Researcher: The target is an AIDA repeat-containing protein from Escherichia coli, possibly a single domain of it.

Target sequence: SFLLTPSSVLAENYSNETLPNSTTAGSVLNEGDIATNTTINSGGHQHVYSGGSATDTLISGGDQHVYSGGSATDTLISGGDQHVYSGGSATDTLISGGDQHVSSGGSAINTIINGLHYKDGSQYVSSGGNAINTIINDEGKQYVYNGGNAISTTINSRGVQVVSNGGIATNTTINGGGQIVYSGGK

Starting nanobody: QVQLQESGGGLVQAGGSLRLSCTASGRISVTYAIGWFRQAPGKDREFVAAIFWAVDSTDNAGSVKGRFTISRDNAKNTVYLQMNSLKPEDTAVYYCAASKNAKWRTVEGVSYWGQGTQVTVSS

Predicted complex (target, then binder):
Amino acid sequence: SFLLTPSSVLAENYSNETLPNSTTAGSVLNEGDIATNTTINSGGHQHVYSGGSATDTLISGGDQHVYSGGSATDTLISGGDQHVYSGGSATDTLISGGDQHVSSGGSAINTIINGLHYKDGSQYVSSGGNAINTIINDEGKQYVYNGGNAISTTINSRGVQVVSNGGIATNTTINGGGQIVYSGGK
Amino acid sequence: QVQLQESGGGLVQAGGSLRLSCTASGRISVTYAIGWFRQAPGKDREFVAAIFWAVDSTDNAGSVKGRFTISRDNAKNTVYLQMNSLKPEDTAVYYCAASKNAKWRTVEGVSYWGQGTQVTVSS
């Protein structure tokens, strides 16, 4: 999109932006762009494209979109959504309310789902998506859909992993939570 | 860079209380958990409690649940550990710890350590 993804000859460093804002500062990250300590409130959107990097993001009701070649590190989701698309990468995400969505070819590494009553949190792993080293705590849920791949998930007290027909869960450790596996899942 | 400064340690009788403080220098990222580990003589450093900087979420080790309360004051860049009903087995050096990743319960996941403050609980 020409209106949403401006080209930059020089890399931009954004710090402490709150989205939405009137300047769009920190809302679109292209190659070499870095956004640190961004807060994304309801109605705000951050788009992380190839070579863009978002670090220490709080998603409190808005959306973060991580596309092919983009990366998000140390994201806290207290509401709203993080979307990791084909070729995108999210590392060390903490879900304490809100949701993380990992689509075809996307990767989520070291996600912790800490779903409390008022802040139910979920990770959704769709066909071709990969979730590696996820830890599911109280009331948190991981959904592994057809073709989704969850590797080395740890399920703690009152956490739940749901594996649908065609979903794959490998090396799952169950420490007092539950795993629900539909026919054809593993 | 984050630097952590503890205060409030000391000698206290069993059943007593102490309040530890940890003040962080510089801006604390919204994704940090700040908390406490302790190390008794001859033992490994163990997790005590942590609080997330941007959300109302706390985590306490089972051995201190119900007796210790962790809290924060963002305006002062400070985390507090209120320690009640202290027992001789609570005697240890208490270290403030900051972690910006999902491994706040482990020594390996800590990014910054304070210098430690001694808590001694006499019988």

Where is the site?

Modeller: It spans strands and loops, with target Leu58, Leu76 and Leu94 among polar residues such as Asn16, Asn37, Asp56 and Asp74. Numbering is sequential along each chain, without an antibody scheme. The binder initially engages through Arg27, Val30 and Thr31 in CDR1, Phe52 and Val55 in CDR2, and Trp104 in CDR3. All structures and binding effects here are computed, and only experiments could confirm them.

Researcher: What happens with binder Ala54 to Trp in CDR2 and Ala102 to Asp in CDR3?

Modeller: Predicted binding is weaker than for the starting design, our incumbent. The alanines lightly brush target Leu58 and Ile112, respectively, and the mutant cannot be placed reliably. Added bulk or charge might be responsible, but the two effects cannot be separated.

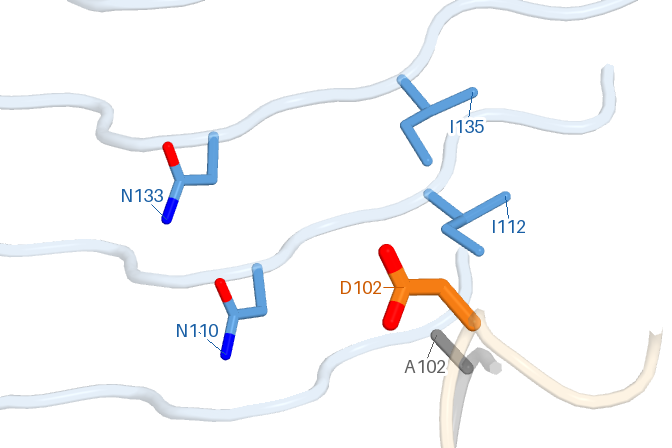
Ala102 to Asp is overlaid on the earlier pose, with the old side chain gray, the new one orange, and target Asn110, Ile112, Asn133 and Ile135 blue. Each close-up shows one of several predicted models, with close polar atoms joined by dashes; the discussion ignores those that don't recur across predictions.

Researcher: And Val55 to Arg in CDR2?

Modeller: That weakens predicted binding. Val55 rests against target Leu76, whereas the mutant has no dependable pose. A long, charged side chain plausibly suits that leucine less than a compact hydrophobic one.

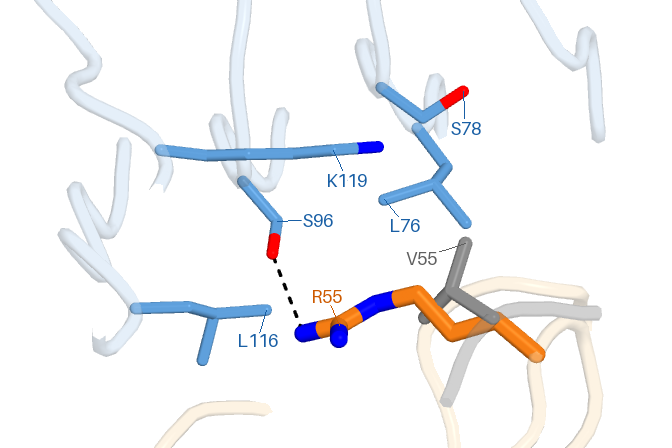
Val55 to Arg is shown with target Leu76, Ser78, Ser96, Leu116 and Lys119.

Researcher: What about Phe52 to Lys with Asp56 to Gln, both in the binder's CDR2?

Modeller: The pair is predicted to bind more weakly. Phe52 lies against target Leu94, while binder Asp56 has no consistent partner. Losing the aromatic contact is a reasonable suspect, though the mutant's placement is uncertain and neither mutation is isolated.

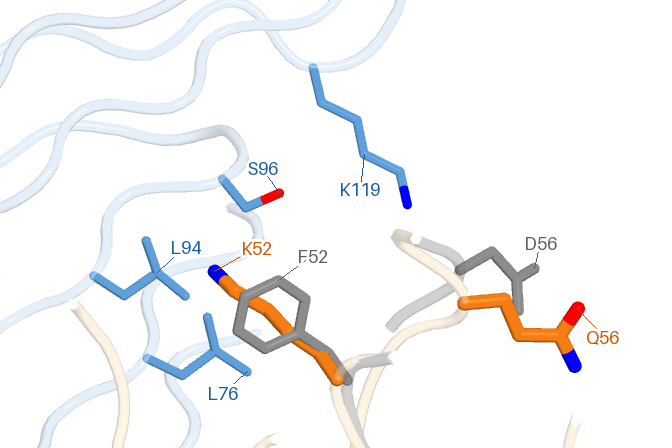
Phe52 to Lys and Asp56 to Gln are overlaid on the earlier pose beside target Leu76, Leu94, Ser96 and Lys119.

Researcher: How does Ser57 to Thr in CDR2 fare?

Modeller: Predicted binding is about the same, so the incumbent stays. Ser57 skims target Ser96, Asn114 and Leu116, and threonine forms a hydrogen bond to Ser96. However, the pose shifts: binder Arg27 stops packing against target Asn16, and binder Val30 loses its backbone hydrogen bond to target Asn37. Gain and losses may cancel.

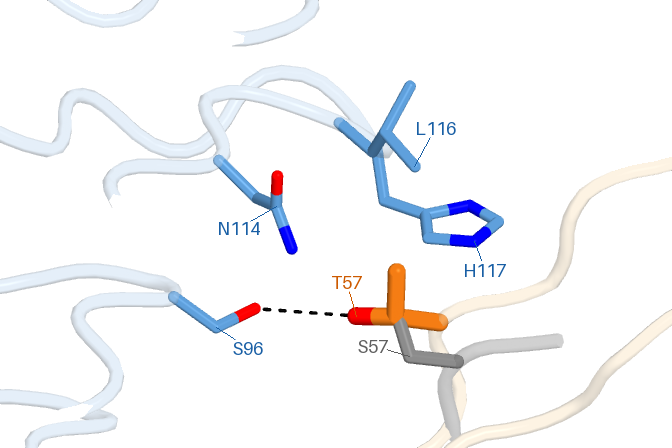
Ser57 to Thr appears with target Ser96, Asn114, Leu116 and His117.

Researcher: In CDR1, what do Arg27 to Gln and Ser29 to Asp do together?

Modeller: They give weaker predicted binding. Arg27 packs against and hydrogen-bonds to target Asn16, while Ser29 grazes target Asn37 and Asp56. No trustworthy pose emerges for the mutant. It may lose the arginine's contacts, or its new carboxylate may repel target Asp56.

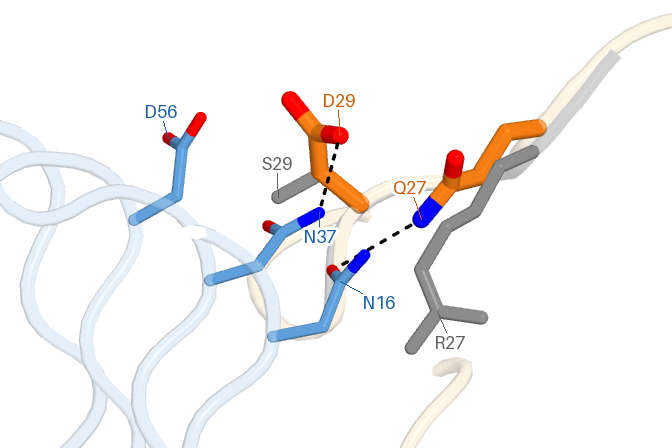
Arg27 to Gln and Ser29 to Asp are shown with target Asn16, Asn37 and Asp56.

Researcher: What about Val30 to Ile in the same loop?

Modeller: There is little change in predicted binding, and valine stays. Val30 contacts target Leu58 and makes a backbone hydrogen bond to target Asn37. Isoleucine has similar branched, hydrophobic chemistry, but its pose is too uncertain to say those contacts survive.

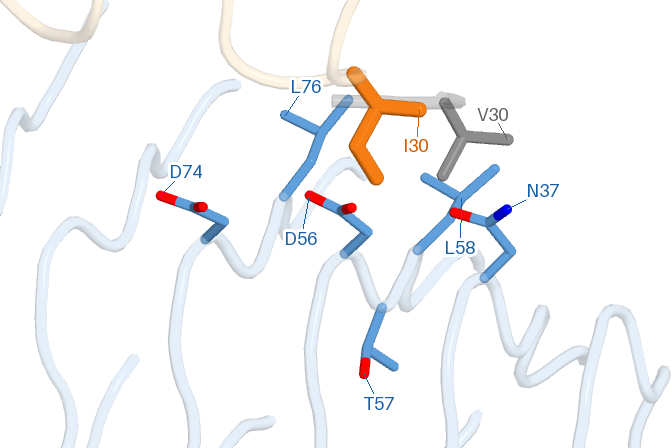
Val30 to Ile is drawn among target Asn37, Asp56, Thr57, Leu58, Asp74 and Leu76.

Researcher: And Val30 to Tyr?

Modeller: Here predicted binding is weaker. Again, no reliable pose shows what becomes of the contacts with target Leu58 and Asn37. Taken with isoleucine, this suggests that the position accepts a modest aliphatic side chain more readily than a large ring.

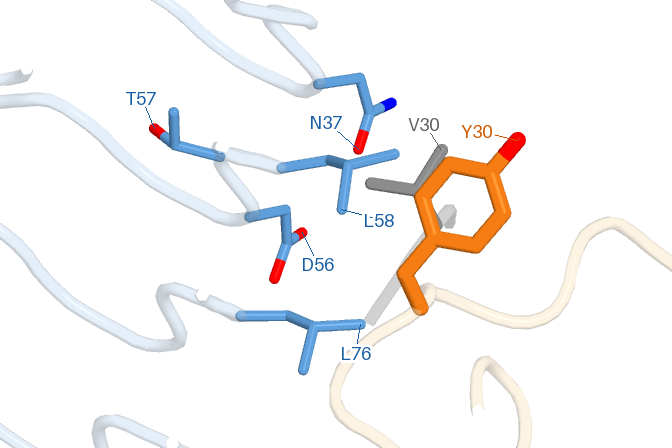
Val30 to Tyr is drawn among target Asn37, Asp56, Thr57, Leu58 and Leu76.

Researcher: In CDR3, what comes of Lys100 to His with Asn101 to Gly?

Modeller: Predicted binding holds roughly level, and neither mutation is kept. Lys100 only brushes target Asp56 and Asp74, whereas histidine packs against Asp74. Position 101 exchanges faint contacts with target Asp74 and Asp92 for a faint one with Leu94. Neither original residue seems to have much to lose here.

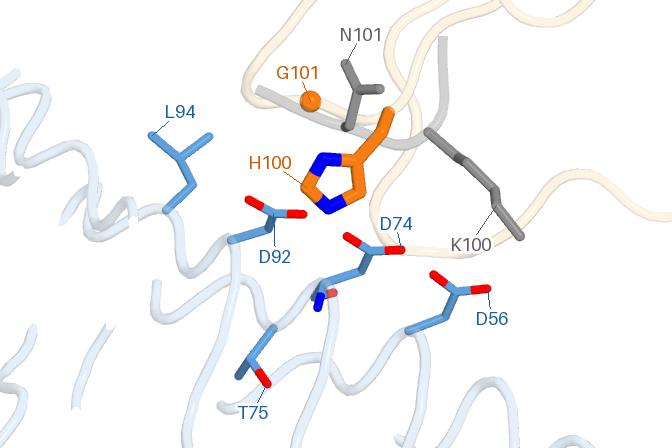
Lys100 to His and Asn101 to Gly appear with target Asp56, Asp74, Thr75, Asp92 and Leu94, the old binder overlaid on the new pose.

Researcher: What does Lys100 to Ile do alone?

Modeller: It makes predicted binding weaker. Lysine's contacts with target Asp56 and Asp74 are slight, and the mutant has no clear placement. Perhaps this acidic patch accommodates polar lysine or histidine better than a branched hydrocarbon.

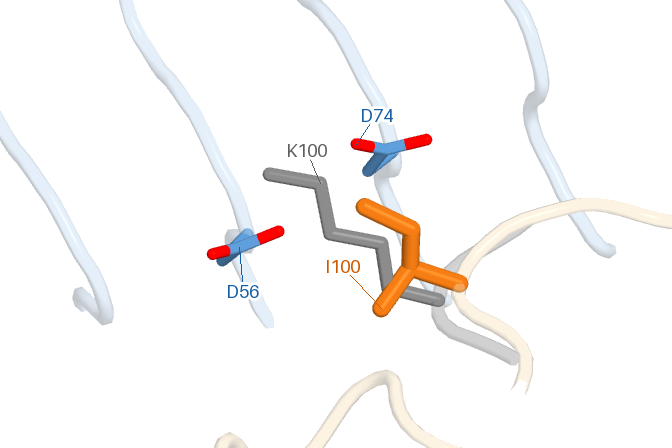
Lys100 to Ile is overlaid on the earlier pose beside target Asp56 and Asp74.

Researcher: How about Arg27 to Tyr in CDR1 with Asn101 to Pro in CDR3?

Modeller: Predicted binding is far stronger, and this mutant becomes the incumbent. Tyr27 gives up arginine's hydrogen bond to target Asn16 but lies against both Asn16 and Asn37. Where Asn101 hardly reached target Asp74 and Asp92, Pro101 nestles against Asp74, Leu76 and Leu94. Its ring offers nonpolar surface and may also steady the loop.

Elsewhere, binder Ala54 gains packing with target Leu58, binder Lys103 with target Asp92, and binder Lys100 forms a salt bridge to target Asp56. The Val30 backbone bond to target Asn37 and the Val55 packing with target Leu76 are lost. Both mutations carry forward, and neither can take sole credit.

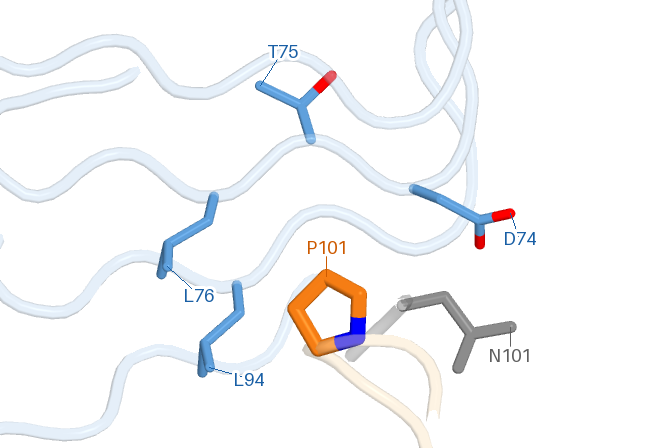
Asn101 to Pro appears with target Asp74, Thr75, Leu76 and Leu94, the old binder overlaid on the new pose.

Researcher: From that incumbent, what does Trp104 to Arg in CDR3 do?

Modeller: The mutant has weaker predicted binding. Tryptophan covers target Leu94 and Ile112, while arginine only grazes Leu94 and Asn114. Binder Pro101 also loses its packing with target Asp74. A broad aromatic face probably suits this hydrophobic patch better than a flexible, charged chain.

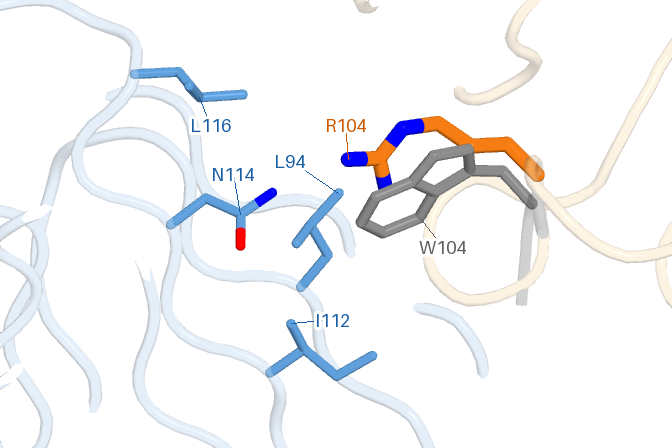
Trp104 to Arg is shown with target Leu94, Ile112, Asn114 and Leu116.

Researcher: And Pro101 to Ile?

Modeller: Predicted binding weakens. Isoleucine keeps proline's target partners, Asp74, Leu76 and Leu94, and adds Thr75. Yet binder Thr31 loses packing with target Leu76, as does binder Lys103 with target Asp92. Proline's constrained shape may help seat the surrounding interface, which an extra local contact need not make up for.

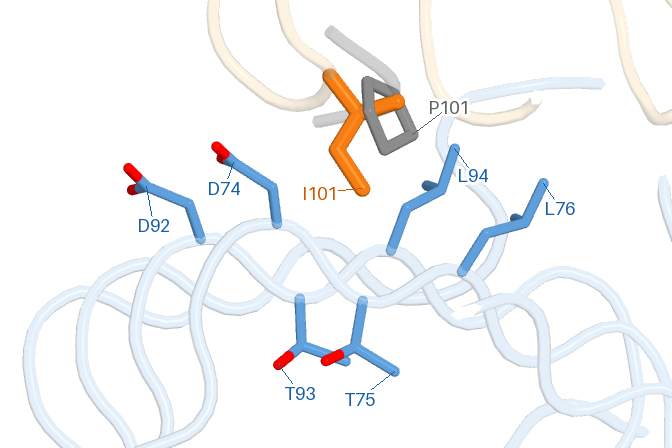
Pro101 to Ile is drawn among target Asp74, Thr75, Leu76, Asp92, Thr93 and Leu94.

Researcher: What about the binder's Asp56 to Tyr in CDR2?

Modeller: Predicted binding is essentially unchanged, so aspartate stays. It scarcely reaches target His117, and tyrosine finds no lasting partner. Binder Val55 gains packing with target Ser96, without evident benefit. Binder position 56 appears peripheral.

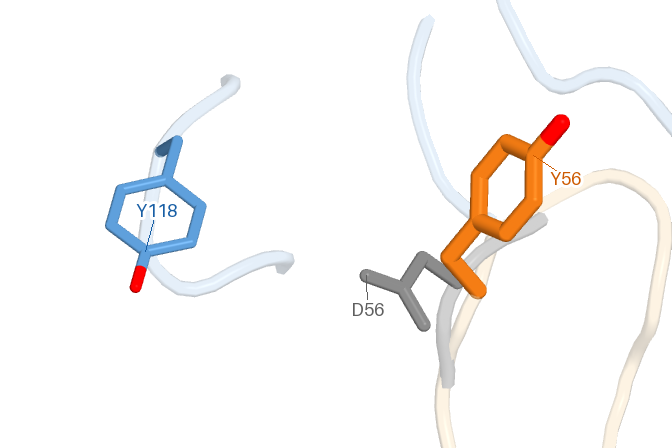
Binder Asp56 to Tyr is shown with target Tyr118.

Researcher: What follows from Ser29 to Gly in CDR1?

Modeller: Much weaker predicted binding. In this incumbent, Ser29 hydrogen-bonds to target Asn37, whereas glycine merely brushes target Asp56. The pose shifts, costing Tyr27 its packing with target Asn16, and Val30 and Thr31 theirs with target Leu58. Binder Val30, Thr31 and Ala102 pick up target Asp56, Asp74 and Ile112, respectively, but that does not compensate. Removing the side chain may free the loop from a useful position.

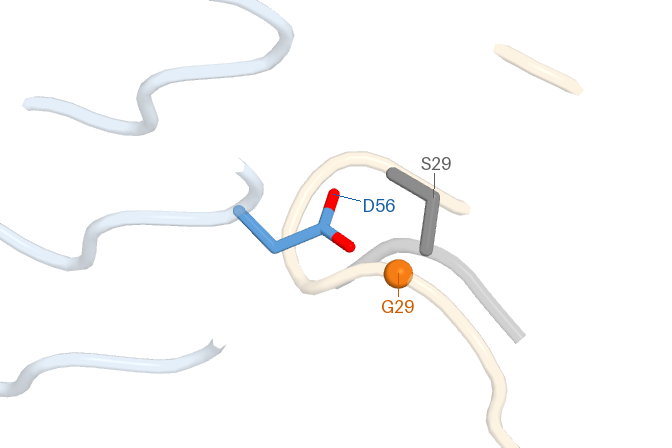
Ser29 to Gly appears beside target Asp56, the old binder overlaid on the new pose.

Researcher: And Ser29 to Tyr?

Modeller: Predicted binding is stronger, making this the new incumbent. In place of serine's hydrogen bond to target Asn37, tyrosine lies against target Thr36, Asn37 and Asp56. That bond therefore seems replaceable: a ring can apparently anchor the loop through broad packing, while glycine has no side chain to do either job.

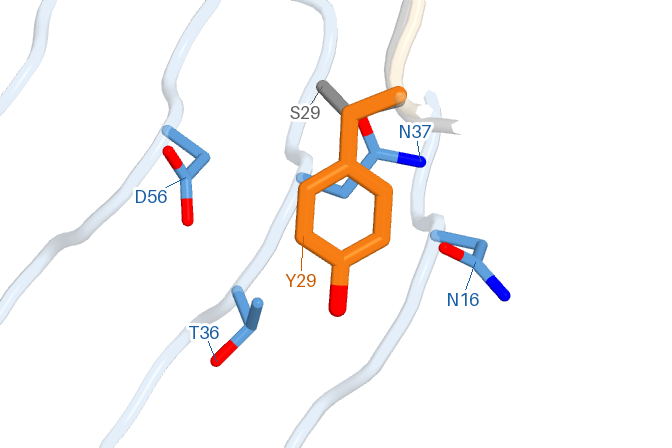
Ser29 to Tyr is shown with target Asn16, Thr36, Asn37 and Asp56.

Researcher: What happens with Lys100 to Arg and Ala102 to Arg in CDR3?

Modeller: Predicted binding becomes far weaker. In the incumbent, Lys100 forms salt bridges with target Asp56 and Asp74, but Arg100 retains only the packing against Asp74. Ala102 sits against target Asp92 and Leu94, whereas Arg102 contacts Asp92, Asn110 and Ile112 and hydrogen-bonds to the Asn110 backbone. Binder Lys103 also loses its salt bridge to target Asp74. The placement of positive charge seems to matter more than its amount, although neither mutation can be blamed alone.

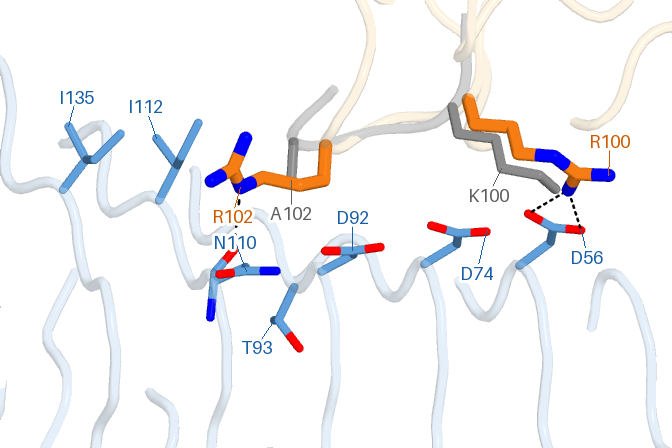
Lys100 to Arg and Ala102 to Arg appear with target Asp56, Asp74, Asp92, Thr93, Asn110, Ile112 and Ile135.

Researcher: How does Ser57 to Leu in CDR2 fare?

Modeller: It strengthens predicted binding and is kept. Serine just reaches target Leu116, while leucine settles against both Asn114 and Leu116. Binder Ala102 also gains packing with target Thr93. Leucine's longer nonpolar side chain probably fills space that serine does not, nor threonine in the starting background.

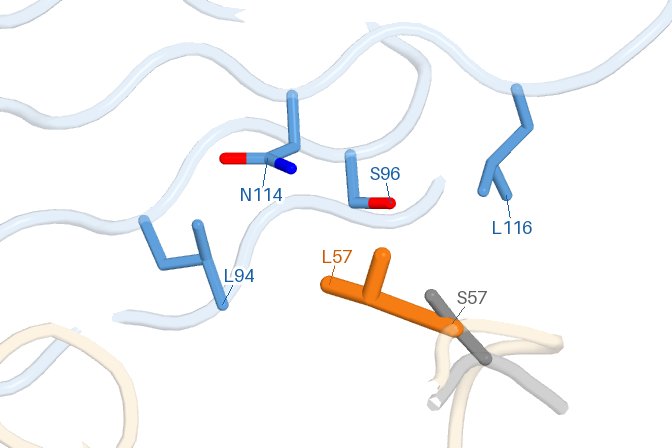
Ser57 to Leu is shown with target Leu94, Ser96, Asn114 and Leu116.

Researcher: Which design is best overall?

Modeller: The one combining Arg27 to Tyr, Ser29 to Tyr, Ser57 to Leu and Asn101 to Pro. Its predicted binding is far stronger than the starting design's, and its interface is modelled with confidence.

Final sequence: QVQLQESGGGLVQAGGSLRLSCTASGYIYVTYAIGWFRQAPGKDREFVAAIFWAVDLTDNAGSVKGRFTISRDNAKNTVYLQMNSLKPEDTAVYYCAASKPAKWRTVEGVSYWGQGTQVTVSS

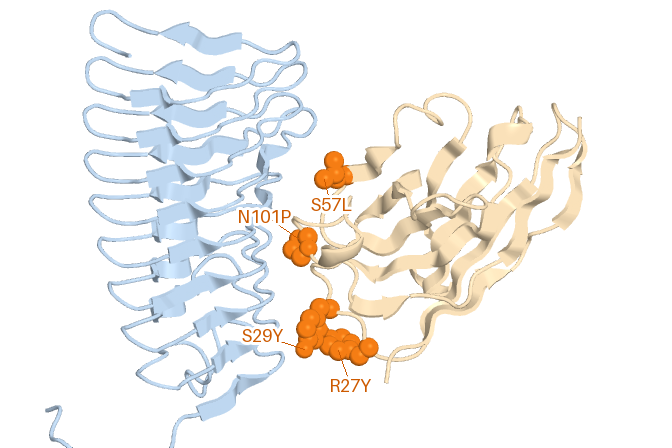
The whole final complex shows the target in pale blue and the binder in pale orange, with side chains that differ from the start as orange spheres.

Researcher: What does this target want from a binder?

Modeller: The predictions favor close, largely nonpolar packing over its leucines. Binder Val30, Thr31 and Ala54 cover target Leu58; Thr31, Val55 and Pro101 meet target Leu76; and Phe52, Pro101, Ala102 and Trp104 surround target Leu94. Binder Trp104 extends this cover to target Ile112, and Leu57 to target Leu116.

At the polar patch around target Asn16, Thr36 and Asn37, they favor tyrosines at binder positions 27 and 29, though only Tyr29 has support as a single mutation. At the acidic patch they favor lysines, with binder Lys100 bridging target Asp56 and Asp74, and Lys103 bridging target Asp74 and Asp92.

In the binder, they argue against glycine at 29, tyrosine at 30, arginine at 55 or 104, isoleucine at 100 or 101, and paired arginines at 100 and 102. The favored pattern keeps hydrophobic side chains on the leucines, lysines on the aspartates, and proline at 101, where those two surfaces meet.